# Mutating a minibinder against a YlbF family regulator

The target is a YlbF family regulator from Clostridia.

Target sequence: MNYDALRALEQSLRDSREVLEYKRLKELVEENETTRALIKEHKRLQMLVQMSSMAGQRVPEEEMQRFQQISSLLYAGTDTSRYLVAEMRLQQVMADIYNAINQASGLSLELPGLS

Starting binder sequence: MSDLVREIREEFAALTDPRHATNPISWIIAYDALQGLLDLLIREGDDSPDVRELRRLGAAFYERARRDPSRSSADLRAEGRRFLDEMDRILARR

Folding the sequences together gives this model.
């Protein structure tokens, strides 16, 4: 395995607009302790939705309602809205990288609950 | 603020492009982002018939996305393309 290409990808990410903007906005919005706590809970709920989706299971209605409430609070502020949009764009970049690596390796996994 | 709505529209365009990876959580996040930004616009006084129609459209597609988390990438792209066509129709009336 030639790791020069991996180092090149790592450097490209580190210098990318998507990573730089995400890191800048994260530092900006997390100066507020309440905002930091809301972002942490928002990420936890995102992971819950993702894991439930992979397992083919519905997210409990109480948790989905909480996700929507936290999201509404975060989108009420301009800087926190910009942060969430930057995070979403970076998440798309990461999804594309993950997919490319899976296709290149030929690793094909059936995820539990997706049948 | 309208710049962020334009950025979200571009994210939907990317998600419908088969050259980009997609999964159920990406769509839920994108629809949620649109709803949140439109609620902010309405709250700040940018409450027009077009904004309200787009908010209603986004809410309907968000509900479908969260209720059926097991759909294939092709199904998600097909539904996302229908959403994007409707969004563009609303935006073109400006």
């Amino acid at each position: 395995m030639n790791y020069d290409a991996l180092r090149a990808l790592e450097q490209s990410l580190r210098d990318s607009r998507e990573v730089l903007e995400y890191k800048r906005l994260k530092e900006l919005v997390e100066e507020n302790e309440t905002t930091r706590a809301l972002i942490k809970e928002h990420k936890r709920l995102q992971m819950l939705v993702q894991m439930s989706s992979m397992a083919g299971q519905r997210v409990p209605e109480e948790e989905m309602q909480r996700f929507q409430q936290i999201s509404s609070l975060l989108y009420a502020g301009t800087d926190t809205s910009r942060y969430l949009v930057a995070e979403m764009r970076l998440q798309q970049v990461m999804a594309d990288i993950y997919n490319a690596i899976n296709q290149a390796s030929g690793l094909s996994l059936e995820l539990p609950g997706l049948s | 603020m309208s710049d962020l709505v334009r950025e979200i529209r571009e994210e939907f365009a990317a998600l419908t492009d088969p050259r980009h990876a997609t999964n159920p959580i990406s769509w839920i996040i994108a629809y949620d982002a649109l709803q949140g930004l439109l609620d902010l616009l309405i709250r700040e006084g940018d409450d027009s018939p077009d904004v309200r129609e787009l908010r209603r459209l986004g809410a309907a597609f968000y509900e479908r996305a969260r209720r059926d988390p097991s759909r294939s990438s092709a199904d998600l792209r097909a539904e996302g393309r229908r959403f994007l066509d409707e969004m563009d129709r609303i935006l073109a009336r400006r």

All structures here are modelled, so read every effect on binding as a prediction, not a measurement.

1. Binder Glu11, in helix 1, rests against target Met88. Would Glu11→Gln make the starting design a better or a worse binder? Prediction: a worse binder. Gln11 keeps Met88 and hydrogen-bonds to target Gln92, but binder Leu4 and Ile8 lose contacts. Removing a negative charge near target Arg89 may also cost something. The starting design remains the running best.

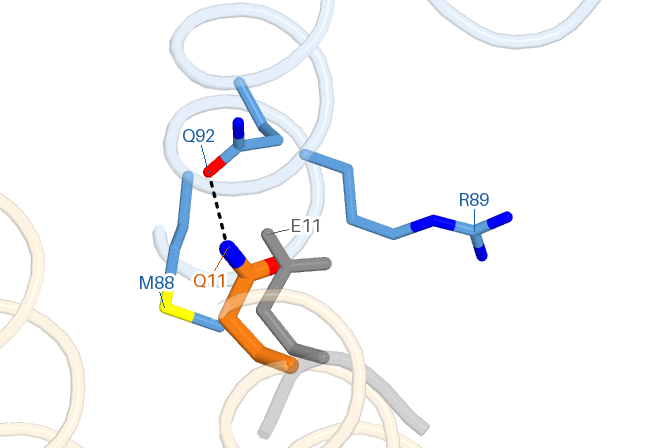
Glu11→Gln near target Met88, Arg89 and Gln92, with the old side chain gray, the new one orange and target residues blue. The close-ups each come from a single predicted structure, whose polar contacts are dashed; only those that persist from model to model count as bonds in the text.

2. Binder Leu4, in helix 1, lies against target Arg82 and Val85. How does Leu4→Val affect recognition of the target? Prediction: recognition suffers badly. Val4 finds no lasting contact, and binder Ile8 leaves target Met88. Valine is shorter and branches close to the backbone, which may suit this helix poorly.

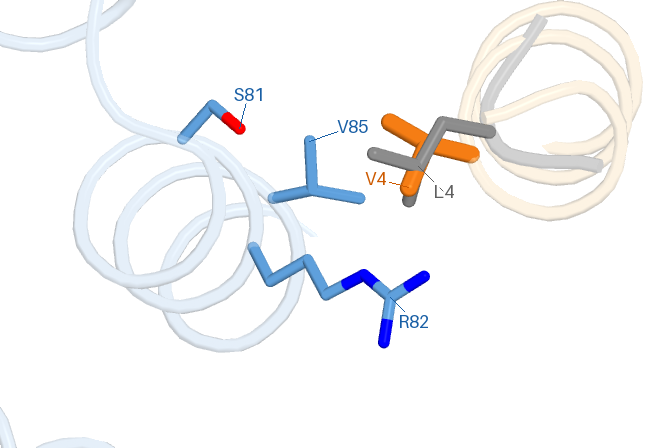
Leu4→Val near target Ser81, Arg82 and Val85.

3. Binder Leu15, also in helix 1, only grazes target Gln92. Is the Leu15→Gln mutant a poorer binder than the running best? Prediction: yes, far poorer. Gln15 hydrogen-bonds to Gln92, but binder Leu4, Ile8 and Leu37 part from target Val85, Met88 and Tyr75, respectively. The new bond apparently cannot repay that lost hydrophobic packing.

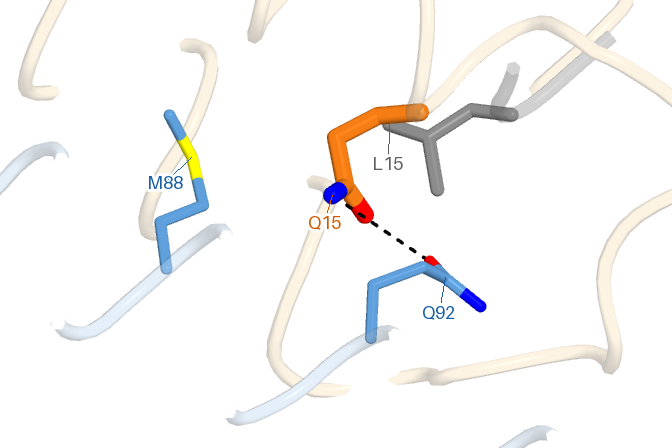
Leu15→Gln near target Met88 and Gln92.

4. Binder Ser26, in helix 2, just brushes target Gln92. If the running best acquires Ser26→Thr, which way does binding move? Prediction: sharply downward. Thr26 has no stable partner on the target. Helix 1 gains salt bridges but loses its hold on target Val85 and Met88, so the extra methyl group may disturb how the helices sit.

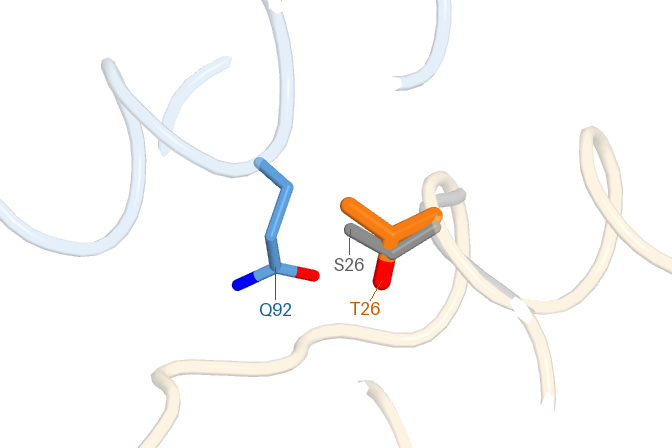
Ser26→Thr near target Gln92.

5. Binder Leu37, in helix 2, sits against target Tyr75. Does Leu37→Lys enhance binding? Prediction: no, it greatly reduces binding. The mutant cannot be placed reliably on the target, so its contacts are unknown. A charged group is plausibly a poor substitute for leucine against this aromatic ring.

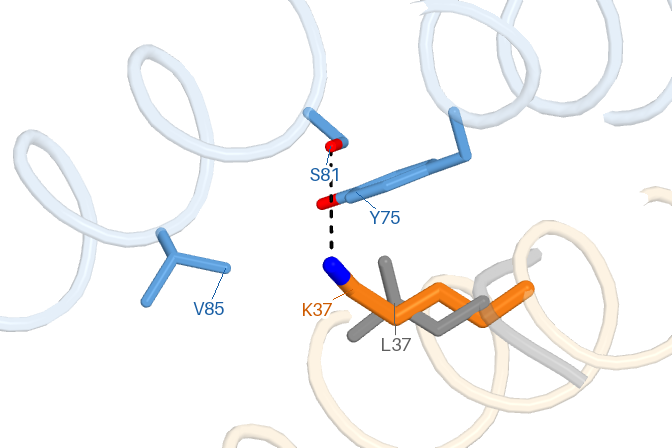
Leu37→Lys near target Tyr75, Ser81 and Val85.

6. Binder Ile28, in helix 2, makes slight contact with target Val49. How does the Ile28→Phe mutant bind compared with the running best? Prediction: much more weakly. The ring reaches target Val49, Met64 and Phe67, yet the binder's contacts with target Tyr75, Val85 and Met88 give way. Its bulk may lever the binder out of position.

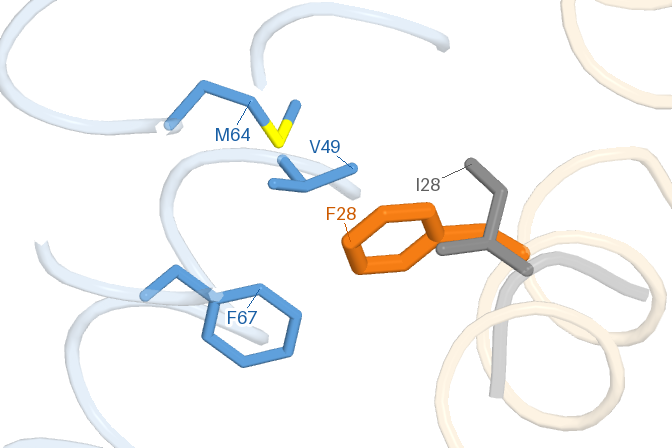
Ile28→Phe near target Val49, Met64 and Phe67.

7. Return to binder Leu4, against target Arg82 and Val85. Does Leu4→Gln give a better or a worse binder? Prediction: neither; it stays comparable, and Leu4 is kept. Gln4 only skims target Ser81 and Arg82, while binder Glu11 gains a salt bridge to target Arg89. Both glutamine and valine give up leucine's packing, so glutamine's length or greater ease in a helix may explain their difference.

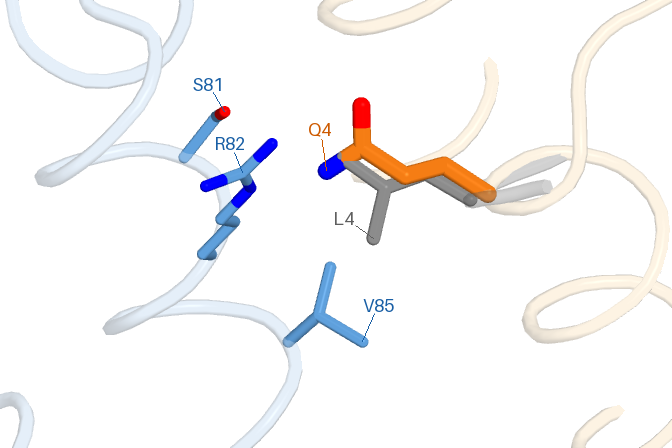
Leu4→Gln near target Ser81, Arg82 and Val85.

8. Binder Ile29, in helix 2, touches target Gln46 and Met88. What does Ile29→Val do to recognition? Prediction: recognition suffers greatly. Val29 keeps both partners, though binder Leu4 slips off target Val85. The smaller side chain may fit less snugly, but the contacts hardly explain so large a drop.

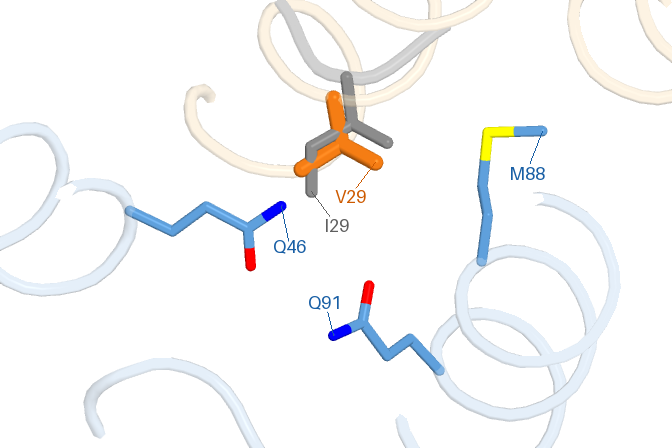
Ile29→Val near target Gln46, Met88 and Gln91.

9. Consider binder Leu37 again, against target Tyr75. Is the Leu37→Arg mutant a poorer binder than the running best? Prediction: yes, by a wide margin. As with lysine, no trustworthy bound arrangement emerges. Arginine can stack on aromatic rings, but this site seems to reject long, positively charged side chains.

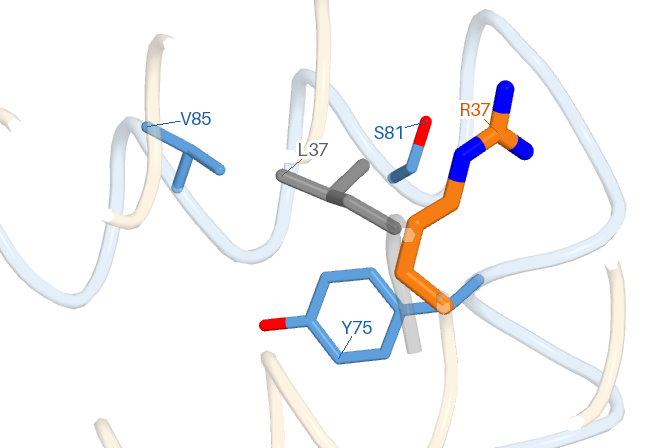
Leu37→Arg near target Tyr75, Ser81 and Val85.

10. Binder Pro24, at the start of helix 2, lightly touches target Ser53. Suppose the running best acquires Pro24→His: where does binding go? Prediction: upward. His24 nestles against Ser53 and hydrogen-bonds to it, which proline's side chain cannot do and which probably helps. Binder Glu7 and Pro69 also gain contacts with target Arg89 and Gln57, respectively. This mutant becomes the running best.

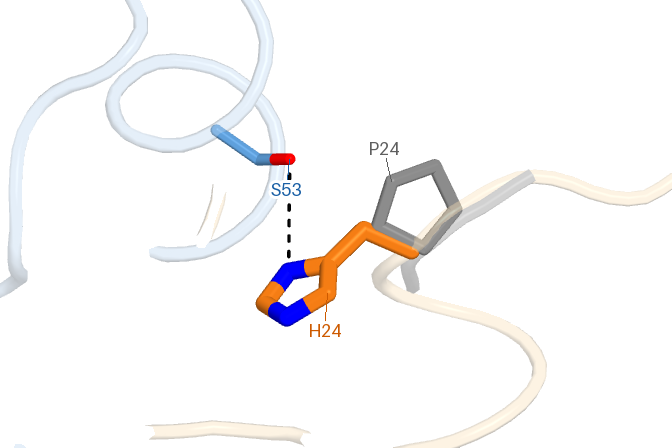
Pro24→His near target Ser53.

11. Binder Ile25, next along helix 2, leans on target Val49 and Gln50. Does adding Ile25→Ala enhance binding? Prediction: yes, it does. Ala25 keeps both contacts, and its backbone hydrogen-bonds to target Ser53. Binder Asn23 now bonds to Gln50 and binder Ile28 settles against Val49, although binder Ile29 leaves target Met88. The small side chain probably lets the helix approach more closely. The running best now carries Pro24→His + Ile25→Ala.

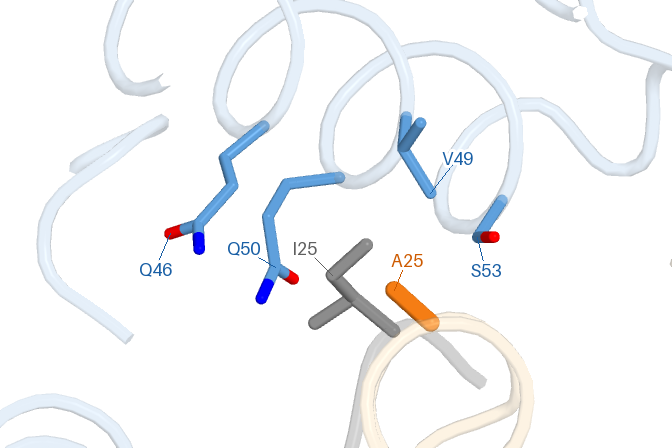
Ile25→Ala near target Gln46, Val49, Gln50 and Ser53.

12. Binder Ala21, in a loop, touches target Ala95 and Asn99 and hydrogen-bonds through its backbone to target Gln92 and Asp96. How does the Ala21→Phe mutant compare with the running best? Prediction: it binds about as well, and is not carried forward. Phe21 keeps the same contacts, suggesting that the backbone matters more here than the side chain.

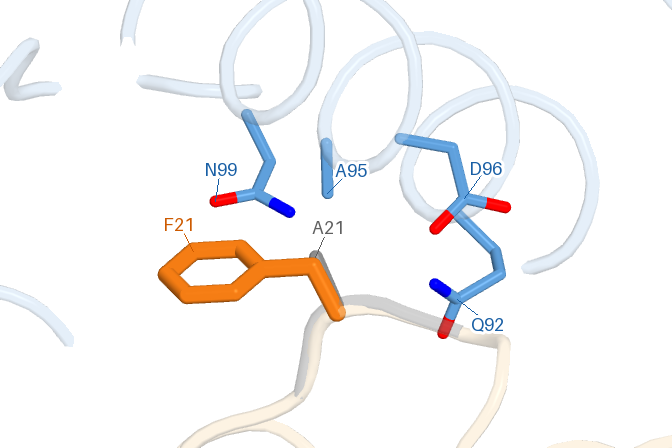
Ala21→Phe near target Gln92, Ala95, Asp96 and Asn99.

13. Binder Thr22, in the same loop, has only marginal contact with target Gln92. Would Thr22→Leu make a better or a worse binder? Prediction: a worse binder. Leu22 gets no firmer hold, and binder Glu10 loses a salt bridge to target Arg89. That bridge also disappears with Ala21→Phe at no evident cost, so the contacts leave this result unexplained.

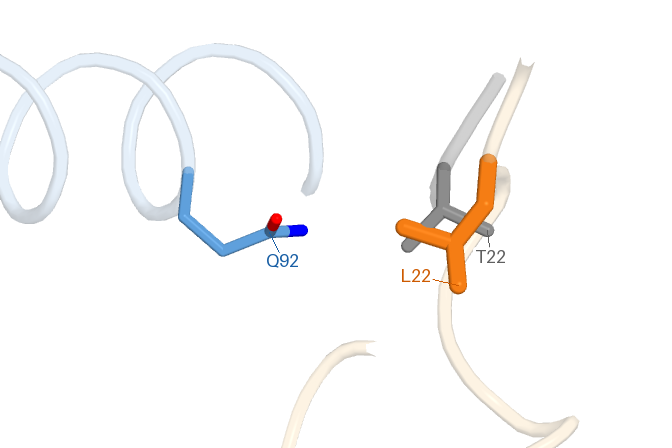
Thr22→Leu near target Gln92.

14. Binder Tyr62, in helix 3, lies against target Met64 and Gln68 and hydrogen-bonds to the latter. How does Tyr62→Arg affect recognition? Prediction: recognition suffers. Arg62 keeps Met64 and the hydrogen bond, but no longer lies along Gln68. Binder Ile8, Glu10 and Asn23 also lose contacts. A flat, rigid ring probably covers this surface better than a flexible chain.

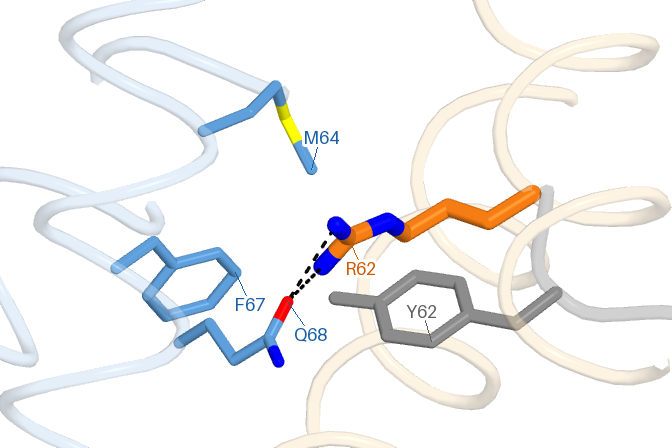
Tyr62→Arg near target Met64, Phe67 and Gln68.

15. Binder Pro69, in a loop, meets the target loop of Gly56, Gln57 and Arg58. Is the Pro69→Thr mutant a poorer binder than the running best? Prediction: no, a roughly equivalent one, and Pro69 stays. Thr69 touches Gln57 and Arg58 and hydrogen-bonds to the Gly56 backbone, but binder His24 lets go of target Ser53. Gain and loss may cancel.

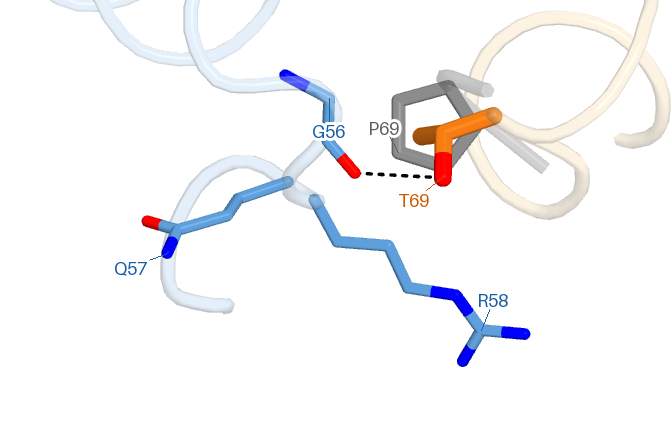
Pro69→Thr near target Gly56, Gln57 and Arg58.

16. Binder Glu7, in helix 1, rests against target Arg89 and forms a salt bridge with it. If the running best acquires Glu7→Asp, which way does binding move? Prediction: probably nowhere, and Glu7 is retained. Asp7 preserves both interactions, so either acid seems long enough to reach the arginine.

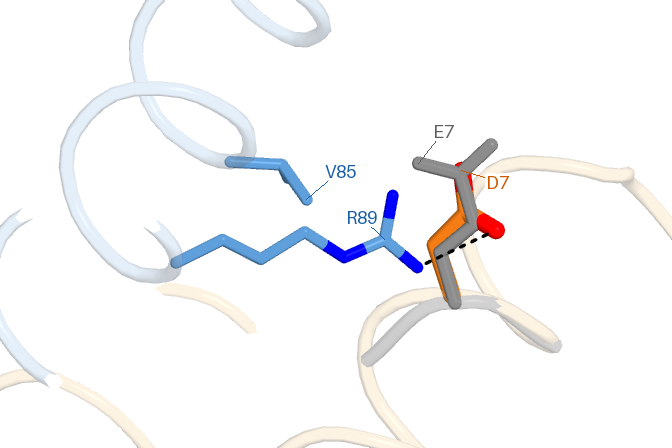
Glu7→Asp near target Val85 and Arg89.

17. Binder Gly36, in helix 2, scarcely reaches target Tyr75. Does Gly36→Ala enhance binding? Prediction: no, binding is essentially unaltered, and Gly36 stays. The new methyl group meets Tyr75, but binder Asn23 and Ala25 lose their hydrogen bonds to target Gln50 and Ser53, perhaps offsetting the gain.

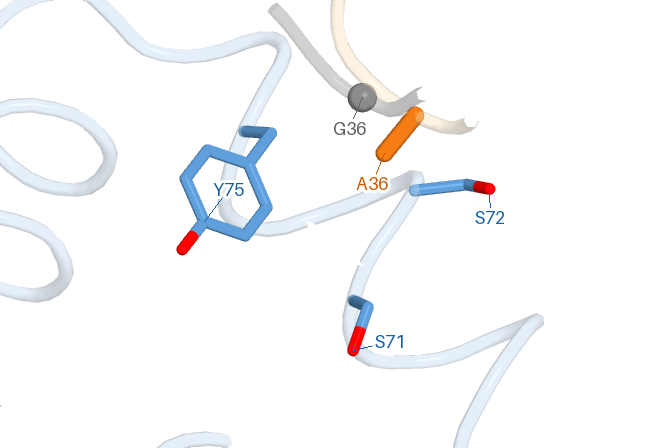
Gly36→Ala near target Ser71, Ser72 and Tyr75.

The best design overall carries Pro24→His + Ile25→Ala and is predicted to bind far better than the starting design, with a confidently modelled interface.

Final binder sequence: MSDLVREIREEFAALTDPRHATNHASWIIAYDALQGLLDLLIREGDDSPDVRELRRLGAAFYERARRDPSRSSADLRAEGRRFLDEMDRILARR

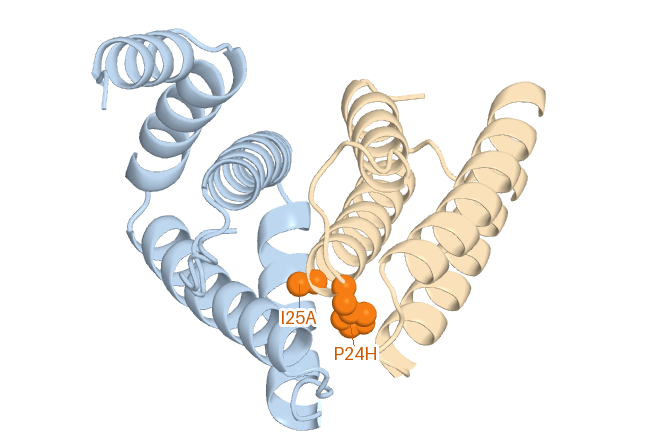
The final complex, with the target pale blue, the binder pale orange and the side chains that differ from the start as orange spheres.

What, then, does this target want? The predictions favor a close approach by the start of binder helix 2, with a hydrogen-bonding histidine at 24 for target Ser53 and a small alanine at 25 against target Val49 and Gln50. Farther along, they favor well-fitted aliphatic side chains: Ile28 at target Val49, Ile29 at target Gln46 and Leu37 at target Tyr75. In helix 3, they favor aromatic Tyr62 against target Met64 and Gln68.

In binder helix 1, the models favor acids at 7 and 11 facing target Arg89, with Ile8 against target Met88 and leucine or glutamine at 4. Binder position 21 works mainly through its backbone and, like 36 and 69, tolerates the substitution tried. Binder His20 and Asp32 hydrogen-bond to target Asp96 and Ser71, respectively, though neither is tested by mutation.

The predictions disfavor a positive charge at binder position 37 or 62, a bulky ring at 28, and valine at 4 or 29. They also favor leaving Leu15, Thr22 and Ser26 in place, however little these touch the target. Above all, they warn against buying a new contact at the price of packing elsewhere.